A glutamate stands out in the binding site on SdhE, the FAD assembly factor of Aliivibrio fischeri: it carries a negative charge directly after a hydrophobic methionine and leucine. Here we follow variants of an antibody Fv designed against that site. All structures and outcomes come from computational prediction, and none has been tested by experiment.

Target sequence: MYSAEEKARVKWACRRGMLELDVVIMPFFDECFEELTEAEQQAFVSLLECDDPDLFTWVMGHGRSDNLAHASMVDKIVEHNLSKLR

Starting design: VH: QVQLQQSGPRLVRPSQTLSLTCAISGDSVSRTGAYWSWIRQSPSRGLEWLGRTVYLTQWYDDYAVSVKSRITVNPDTSRNQFTLQLNSVTPEDTALYYCARSPFGVSPSDDLFYYWGQGTLVTVSS VL: QSALTQPASVSGSPGQSITISCTGTSSDVGVLEYVSWYQQHPDKAPKVLLYEVSKRPSGVSSRFSGSKSGNTASLTISGLQAEDQADYHCSSYIFGLGTVFGGGTKLTVL

Folding the sequences together gives this model.
């Protein structure tokens, strides 16, 4: 489980400075991170260590990570944000 | 200073392809992270983003759902320009077309669609 | 049928303040975090006034200010002047849809 201090660090890491990333990653953290399993939380934190062009490629549907935990987490982030359209 | 100069035909027949060019001076079309976009404006639809291309580690294109099946935005690094192709046009594609440069990202941003071309009024009619 | 709704027109007198709203179509959608505002005079390309809700590019008068509350962003023009008579557009990025613009608001200065 993540402490309040640890969650604040994770939230800071969610700010990528790229519009498409910030509008999906930051809301997913705020709205979903607490409800993830510990394994999923670890996958999310690990995903944030990837380079911004890789995250952009995956989030925008132009490719997929070879890391299965990361690929599954991107799917969750994308689906969460697309569900808001309906 | 960045300047965007548009060119292309002003009259296109229904079912043909609308092609417009946006020439760039003062910047490079391959500048990492710069969005090169096409936007159109009509009385019935207002301002409408059509799509864009951007270079990161490779070229990425994204298009509005409404035109996704008919649109292509192409960079041309040798001529420092980018183009719009919109296939199978109908009179509903009649609009004032703009090219624009914006960064993607949040800060610092004096440049969200900051550099606009002069606009090209394209009429689609028989 | 834009994802962002603006009033069709507003009016005000010189010296007054007016506010133009821009509302997302769903109260649960946080589409307004990166709202931009553009001013467009007749026969001209739009010009950015505000980005990221409330930030002003250099060269834009401090009479233009922005805010948001819930799923509504607002542009406020204080000290209204005749040259403020123009069309005003809001814009945001919506994941899955791309960049979207509101329908535009015609400001008349009486």
């Amino acid at each position: 489980m993540y402490s309040a201090e640890e969650k604040a660090r994770v939230k800071w890491a969610c700010r990528r400075g790229m519009l498409e990333l910030d509008v999906v990653i930051m809301p997913f953290f705020d709205e979903c991170f607490e409800e993830l399993t510990e394994a999923e939380q670890q996958a999310f934190v690990s995903l944030l260590e990837c380079d911004d062009p890789d995250l952009f490629t995956w989030v925008m549907g132009h490719g997929r990570s070879d890391n299965l935990a990361h690929a599954s987490m991107v799917d969750k982030i994308v689906e969460h944000n697309l569900s808001k359209l309906r | 200073q960045v300047q965007l100069q548009q060119s292309g035909p002003r009259l296109v027949r229904p079912s043909q392809t609308l092609s417009l060019t946006c020439a760039i001076s003062g910047d490079s079309v391959s500048r990492t992270g710069a969005y090169w976009s096409w936007i159109r404006q009509s009385p019935s639809r207002g301002l409408e983003w059509l799509g864009r291309t951007v270079y990161l580690t490779q070229w990425y294109d994204d298009y509005a759902v409404s035109v996704k099946s008919r649109i292509t935005v192409n960079p041309d690094t040798s001529r420092n320009q980018f183009t719009l192709q919109l296939n199978s046009v109908t009179p509903e594609d009649t609009a004032l077309y703009y090219c624009a440069r914006s960064p993607f990202g949040v800060s610092p941003s004096d440049d969200l669609f900051y550099y606009w071309g002069q606009g090209t009024l394209v009429t689609v009619s028989s | 049928q834009s994802a962002l709704t603006q009033p069709a027109s507003v009016s005000g007198s010189p010296g007054q303040s007016i506010t133009i709203s821009c509302t997302g179509t769903s109260s649960d959608v946080g589409v307004l975090e990166y709202v931009s505002w553009y001013q467009q005079h007749p026969d001209k390309a739009p010009k950015v006034l505000l980005y990221e809700v409330s930030k002003r590019p250099s060269g834009v008068s401090s009479r233009f200010s922005g805010s948001k509350s819930g799923n509504t962003a607002s542009l406020t023009i204080s000290g209204l002047q005749a040259e403020d008579q123009a069309d005003y557009h809001c814009s945001s990025y919506i994941f899955g849809l791309g960049t979207v613009f509101g329908g535009g608001t015609k400001l008349t200065v009486l």

Numbering runs sequentially along each chain. Binder residues are marked heavy or light; all others, including that glutamate, Glu20, belong to the target. Each step modifies the best design so far and is compared with it, and only improvements are carried forward.

## Step 1

Problem: Heavy p.Pro108Arg replaces a CDR-H3 proline that has no stable target contact. Is the variant predicted to be a tighter or a looser binder?

Solution: Neither; predicted affinity about matches the start. The arginine rests against target Arg15 and Gly17, and light Glu33 gains a salt bridge to Arg15. Repulsion between the two arginines may offset these gains.

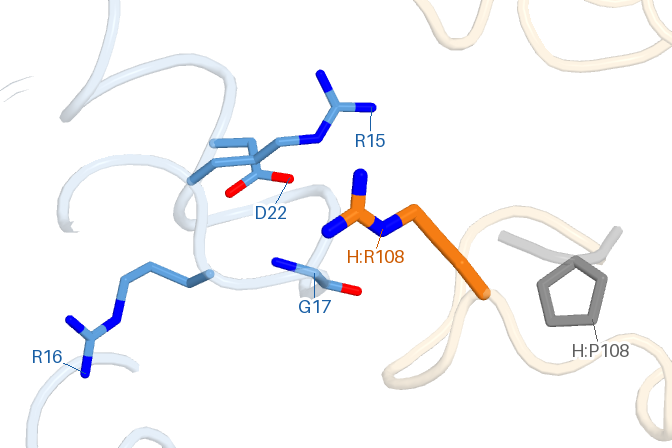
Heavy p.Pro108Arg, with the old side chain gray, the new one orange, and target Arg15, Arg16, Gly17 and Asp22 blue. These views use one predicted model apiece and draw its polar contacts as dashes; the discussion ignores those that don't recur across predictions.

## Step 2

Problem: Consider heavy p.Tyr60Leu + heavy p.Asp111Gly + light p.Glu33Asp. The CDR-H2 tyrosine lies against target Phe56, Thr57 and His62, hydrogen-bonding to Thr57; neither acidic residue makes lasting contact. Is it true that binding would be unaffected?

Solution: Yes, predicted binding is essentially unaffected. Leucine keeps Phe56 and His62 but loses Thr57, and the glycine grazes Leu19. The tyrosine's hydrogen bond appears dispensable.

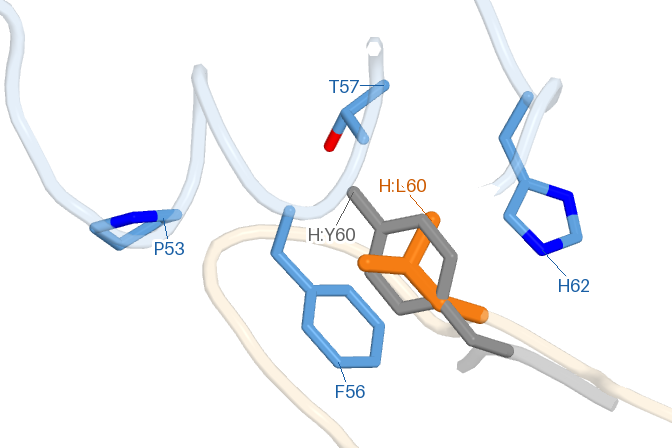
Heavy p.Tyr60Leu beside target Pro53, Phe56, Thr57 and His62.

## Step 3

Problem: In heavy p.Tyr35Phe + heavy p.Ser107Gly + heavy p.Pro108Arg + light p.Gly30Arg, only the CDR-H1 tyrosine starts in steady contact, hydrogen-bonded to target Glu20. What is the expected affinity change?

Solution: A predicted increase, so all four substitutions are carried forward. Heavy Phe35 gives up the hydrogen bond but packs against Glu20 and Phe56. In CDR-L1, light Arg30 meets Pro27 and forms salt bridges with Asp30 and Glu31. Aromatic packing or charge pairing could help, but neither is tested alone.

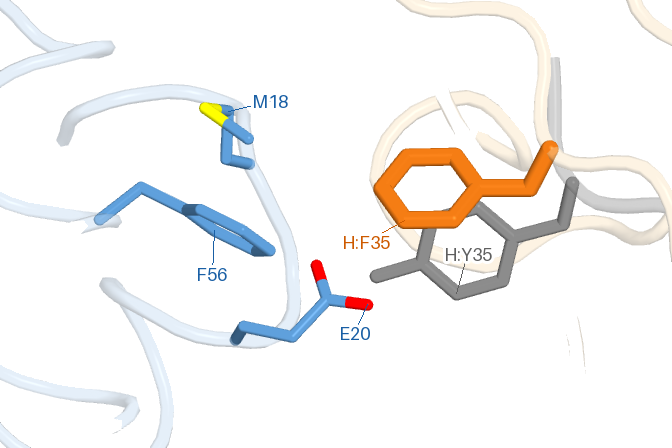
Heavy p.Tyr35Phe with target Met18, Glu20 and Phe56.

## Step 4

Problem: Take heavy p.Gly105Asp + light p.Ile94Val + light p.Phe95Leu. The glycine has no stable contact, the isoleucine brushes target Leu85, and the CDR-L3 phenylalanine nestles among Val24, Val59, Val78, Asn81 and Leu82. Is this variant a tighter or a looser binder?

Solution: Far looser, by prediction. Light Leu95 no longer reaches Val59 or Asn81, while the other two positions gain no contacts. Leucine probably underfills this largely hydrophobic pocket, though the accompanying substitutions may contribute.

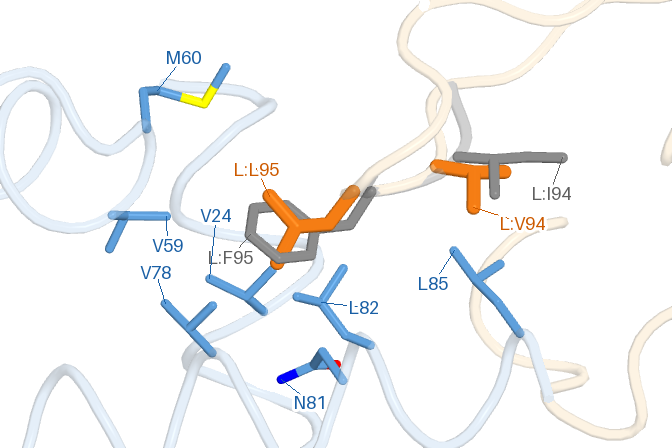
Light p.Phe95Leu + light p.Ile94Val among target Val24, Val59, Val78, Asn81, Leu82 and Leu85.

## Step 5

Problem: Heavy p.Gly105His + light p.Tyr34Phe + light p.Tyr93Lys changes the same glycine and two tyrosines that touch target Leu19 and Val23; light Tyr93 also touches Glu20. Would binding be unaffected?

Solution: No, predicted binding drops sharply. Light Phe34 keeps its contacts and heavy His105 skims Gly17. Light Lys93 gains a salt bridge to Glu20 but loses Val23, suggesting that a charge pair here cannot replace a ring's broad packing surface.

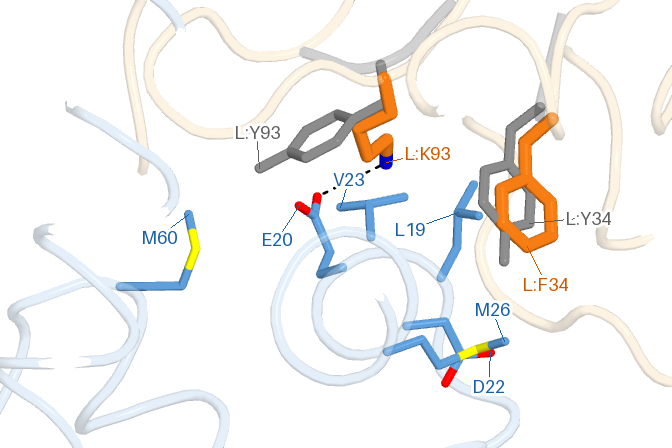
Light p.Tyr93Lys + light p.Tyr34Phe near target Leu19, Glu20, Asp22 and Val23.

## Step 6

Problem: Heavy p.Tyr60Leu + heavy p.Asp110Ser + heavy p.Asp111Gly replaces the tyrosine on target Phe56, Thr57 and His62, along with two CDR-H3 aspartates lacking steady contacts. What is the expected affinity change?

Solution: A computed increase, and all three substitutions are kept. Heavy Ser110 hydrogen-bonds to Glu20, the leucine holds Phe56 and His62, and the glycine brushes Leu19. Trading an acid for a hydrogen-bond donor near Glu20 plausibly helps. Step 2 includes the other two substitutions without a gain, although its different background prevents crediting serine alone.

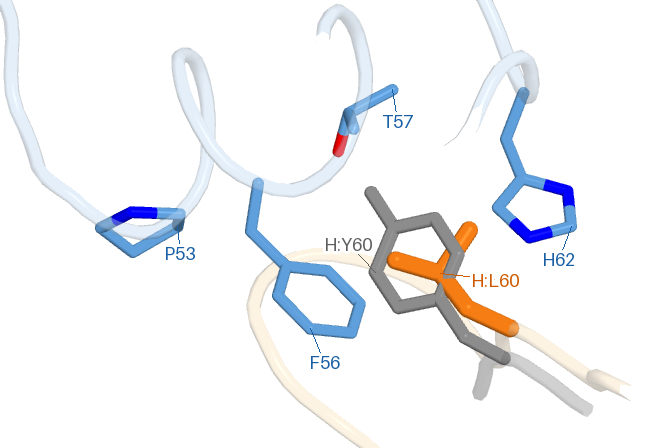
Heavy p.Tyr60Leu facing target Pro53, Phe56, Thr57 and His62.

## Step 7

Problem: Consider heavy p.Phe35Tyr + heavy p.Gln58Lys + light p.Val31Ile + light p.Tyr93Phe. Beforehand, the phenylalanine touches target Phe56, the glutamine grazes Thr57, the valine has no stable partner, and the tyrosine covers Leu19, Glu20 and Val23. Is the variant tighter or looser?

Solution: Neither; modelled affinity is about the same. Heavy Tyr35 trades Phe56 for a hydrogen bond to Glu20, and heavy Lys58 bonds to the His62 backbone. Light Phe93 keeps its neighbours, so the hydroxyl there seems unnecessary.

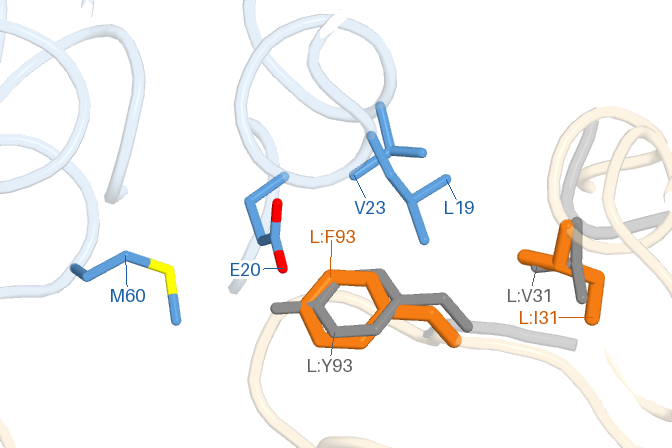
Light p.Tyr93Phe + light p.Val31Ile with target Leu19, Glu20, Val23 and Met60.

## Step 8

Problem: Heavy p.Tyr114Asp changes a CDR-H3 residue with no persistent target contact. Is it true that binding would be unaffected?

Solution: No, predicted binding rises slightly, and the substitution is kept. The aspartate makes no steady contact either. Elsewhere, heavy Phe35 regains Glu20, heavy Phe104 meets Met18, and heavy Gly105 forms a backbone hydrogen bond with Gly17. The effect is presumably indirect, perhaps through a shift of the loop.

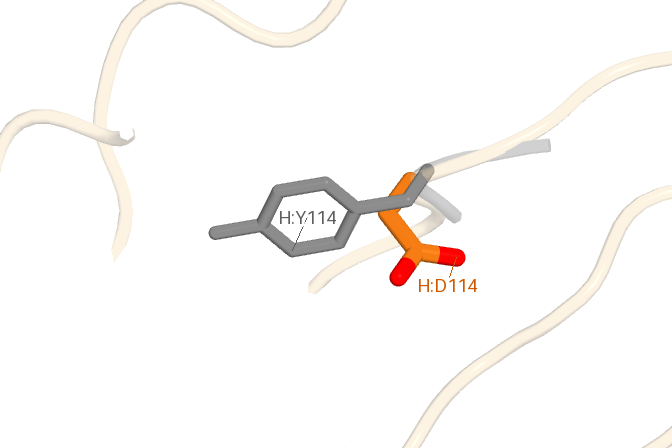
Heavy p.Tyr114Asp, with no target residue near enough to show.

## Step 9

Problem: In heavy p.Thr57Ser + heavy p.Gln58Leu + heavy p.Gly105Gln, the old residues respectively rest on target Pro53, graze target Thr57 and bond to the Gly17 backbone. What is the expected affinity change?

Solution: A predicted decrease. Serine scarcely reaches Pro53, and heavy Gln105 loses the backbone bond, though nearby loop residues form others. Reduced packing or a rearranged CDR-H3 could be responsible.

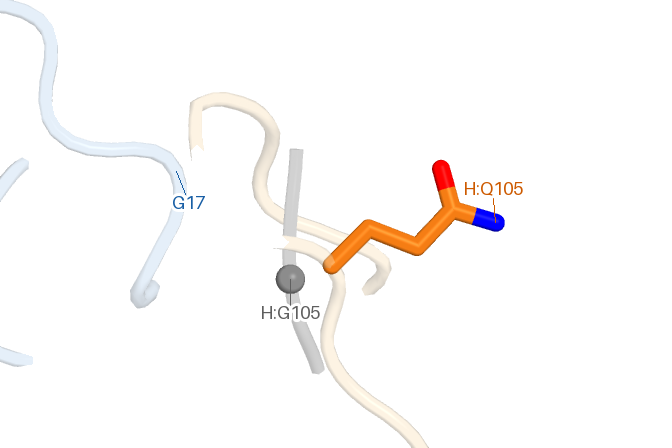
Heavy p.Gly105Gln beside target Gly17.

## Step 10

Problem: Heavy p.Ser102Ile + heavy p.Arg108Asp + light p.Phe95Leu changes two CDR-H3 residues without stable contacts and the phenylalanine in the pocket around target Val24. Is this a tighter or a looser binder?

Solution: Much looser in the prediction. Leucine misses Val59 and Val78, and heavy Arg52 loses its salt bridge to Glu20. Two large losses now share light Leu95, strengthening the inference that the pocket needs the larger ring.

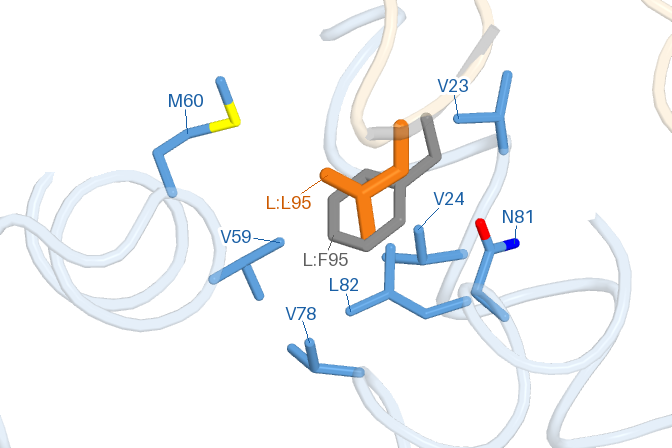
Light p.Phe95Leu among target Val24, Val59, Val78, Asn81 and Leu82.

## Step 11

Problem: Take heavy p.Phe104Ile + heavy p.Gly105Thr + light p.Arg30Gly + light p.Tyr93Phe. The heavy pair contacts target Met18 and Gly17, the arginine pairs with Asp30 and Glu31, and the tyrosine covers Leu19, Glu20 and Val23. Would binding be unaffected?

Solution: Yes, essentially so, as modelled. Only light Phe93 preserves its position's contacts, but heavy Ser109 gains backbone hydrogen bonds to Gly17 and Leu19. These may compensate, as may removing the arginine's positive charge from beside target Lys84.

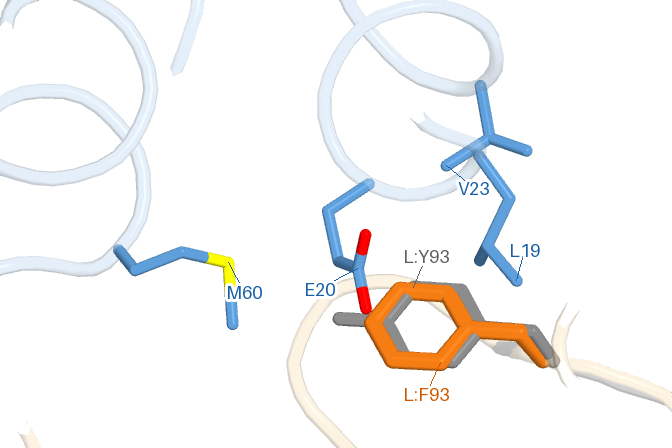
Light p.Tyr93Phe against target Leu19, Glu20, Val23 and Met60.

## Step 12

Problem: Consider heavy p.Gly105Thr + heavy p.Val106Gly + light p.Arg30Gly + light p.Val31Ile. The old glycine bonds to target Gly17, the arginine engages Pro27, Asp30 and Glu31, and neither valine has a steady partner. What is the expected affinity change?

Solution: None to speak of is predicted. The glycine's and arginine's contacts vanish, but light Ile31 settles on Val23 and Pro27, and heavy Ser109 again bonds to the target backbone. The arginine's salt bridges look replaceable.

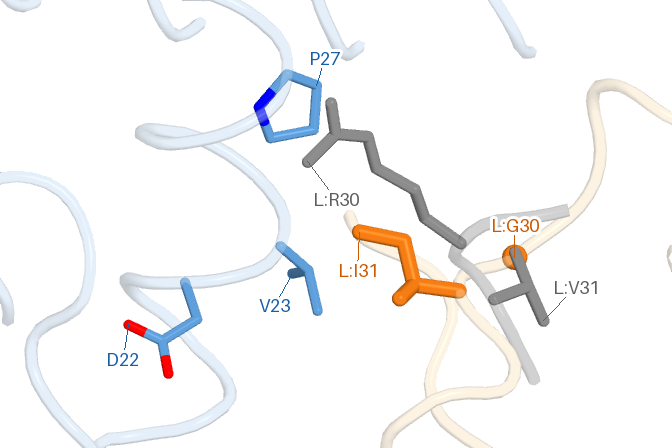
Light p.Arg30Gly + light p.Val31Ile near target Asp22, Val23 and Pro27, with the old binder overlaid on the new pose.

## Step 13

Problem: In heavy p.Leu60Tyr + heavy p.Ser102Thr + heavy p.Phe104Tyr + light p.Tyr93Phe, the leucine starts on target Phe56 and His62, the phenylalanine on Met18, and the tyrosine on Leu19, Glu20 and Val23; the serine lacks stable contact. Is the variant tighter or looser?

Solution: Looser, by prediction. Heavy Tyr60 recovers its hydrogen bond to target Thr57, but heavy Tyr104 leaves Met18. Similar CDR-H3 contact losses are tolerated in step 11, so the contacts do not clearly explain the drop.

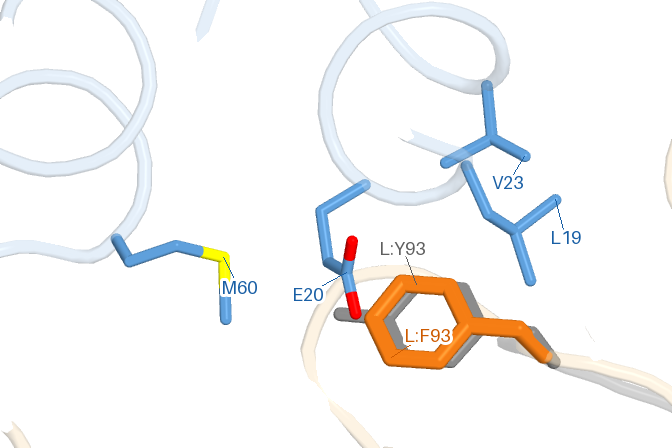
Light p.Tyr93Phe alongside target Leu19, Glu20, Val23 and Met60.

## Step 14

Problem: Heavy p.Leu60Tyr + heavy p.Phe104Pro + light p.Arg30Gly replaces the leucine on target Phe56 and His62, the phenylalanine on Met18, and the arginine by Asp30 and Glu31. Is it true that binding would be unaffected?

Solution: No, computed binding drops. Proline and glycine hold no steady contacts, although heavy Arg108 gains a salt bridge to Asp22. Heavy Tyr60 again bonds to target Thr57 in a poorer variant, hinting that leucine suits this background better.

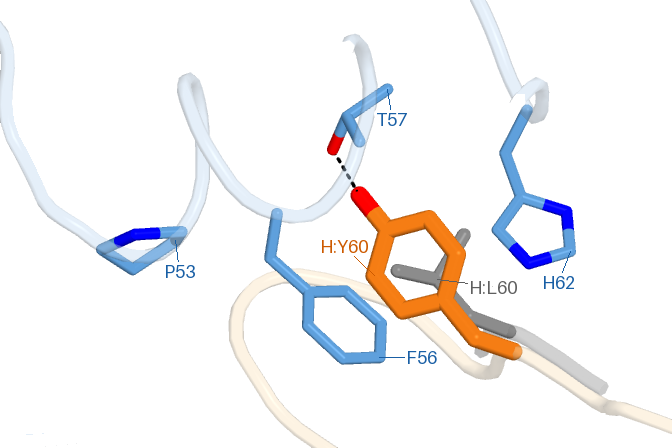
Heavy p.Leu60Tyr with target Pro53, Phe56, Thr57 and His62.

## Step 15

Problem: Take heavy p.Phe35Tyr + heavy p.Phe104Arg + light p.Tyr93Phe. Both old phenylalanines touch target Met18, heavy Phe35 also meets Glu20 and Phe56, and the tyrosine covers Leu19, Glu20 and Val23. What is the expected affinity change?

Solution: A large predicted decrease. Heavy Arg104 abandons Met18 for a salt bridge with target Asp52. Because the other two substitutions are tolerated in step 7, the likeliest cause is putting a charge where a hydrophobic side chain fits.

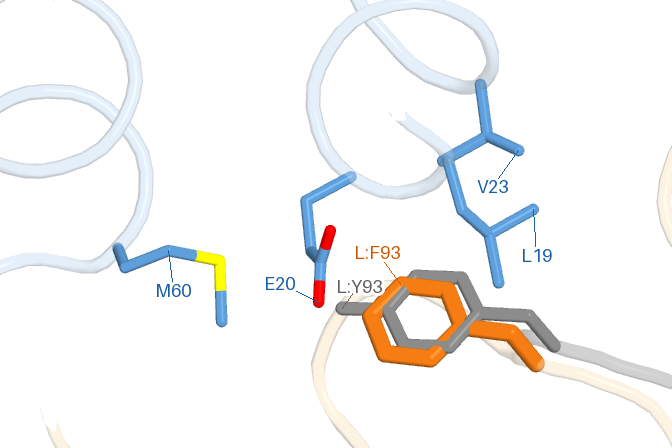
Light p.Tyr93Phe near target Leu19, Glu20, Val23 and Met60.

## Step 16

Problem: Heavy p.Arg52His + heavy p.Gly105His + light p.Arg30Asp changes the CDR-H2 arginine paired with target Glu20, the glycine bonded to Gly17, and the arginine paired with Asp30 and Glu31. Is this a tighter or a looser binder?

Solution: Far looser, as modelled. Heavy His52 hardly reaches Glu20, heavy His105 bonds to the Arg16 backbone, and light Asp30 finds no partner. Losing the Glu20 salt bridge probably matters, and the target's acidic pair may repel the new aspartate.

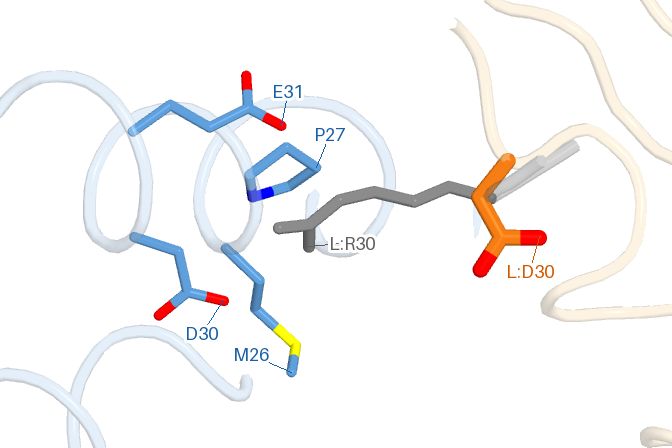
Light p.Arg30Asp with target Met26, Pro27, Asp30 and Glu31.

## Step 17

Problem: Consider heavy p.Arg52Gln + heavy p.Leu60Gln + heavy p.Val106Gln + light p.Leu97Met. The arginine pairs with target Glu20, the heavy leucine touches Phe56 and His62, the valine has no steady contact, and the light leucine rests on Leu85. Would binding be unaffected?

Solution: No, predicted binding probably drops. Methionine keeps Leu85 and heavy Gln60 adds a hydrogen bond to target Thr57, but neutral heavy Gln52 only grazes Glu20. The missing salt bridge is again a plausible cause.

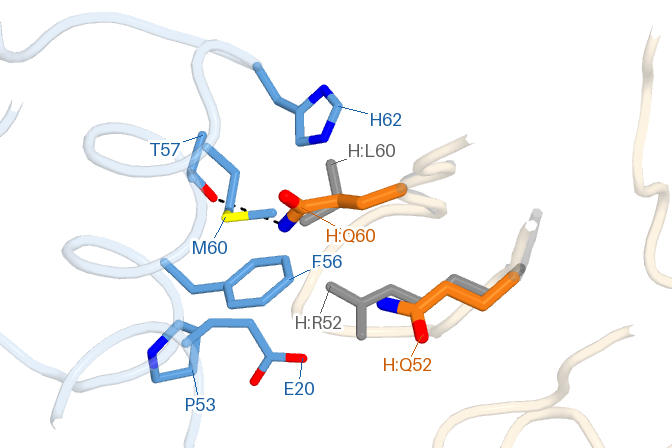
Heavy p.Leu60Gln + heavy p.Arg52Gln beside target Glu20, Phe56, Thr57 and His62.

## What the predictions favor

The best design overall comes from step 8 and combines the substitutions of steps 3, 6 and 8. It is predicted to bind far better than the start, with a confidently modelled interface.

Final design: VH: QVQLQQSGPRLVRPSQTLSLTCAISGDSVSRTGAFWSWIRQSPSRGLEWLGRTVYLTQWLDDYAVSVKSRITVNPDTSRNQFTLQLNSVTPEDTALYYCARSPFGVGRSSGLFDYWGQGTLVTVSS VL: QSALTQPASVSGSPGQSITISCTGTSSDVRVLEYVSWYQQHPDKAPKVLLYEVSKRPSGVSSRFSGSKSGNTASLTISGLQAEDQADYHCSSYIFGLGTVFGGGTKLTVL

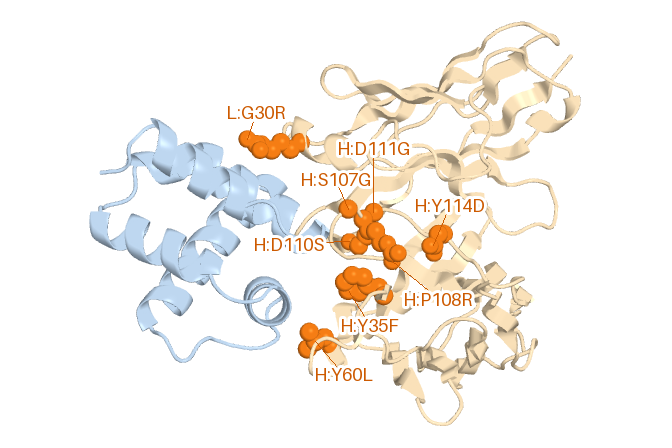
The final complex, with the target pale blue, the binder pale orange, and side chains that differ from the start as orange spheres.

Most substitutions come in groups, so preferences at single positions remain inferences. Around target Glu20, the predictions favor a salt bridge from heavy Arg52, an aromatic ring at light 93, and small neutral residues at heavy 110 and 111. Either phenylalanine or tyrosine serves at light 93 and heavy 35.

They also favor hydrophobic packing around that charge pair: light Phe95 in the pocket of Val24, Val59, Val78 and Leu82, heavy Leu60 against Phe56 and His62, and heavy Phe104 by Met18, with isoleucine tolerated at that last position. Light Arg30 complements target Asp30 and Glu31, but glycine is accepted when other contacts form.

The changes to avoid, by these predictions, are shrinking light Phe95 to leucine, replacing heavy Arg52, placing a positive charge at light 93 or heavy 104, and possibly placing an acid at light 30. A new salt bridge does not appear to repay the loss of a well-seated aromatic ring on this target.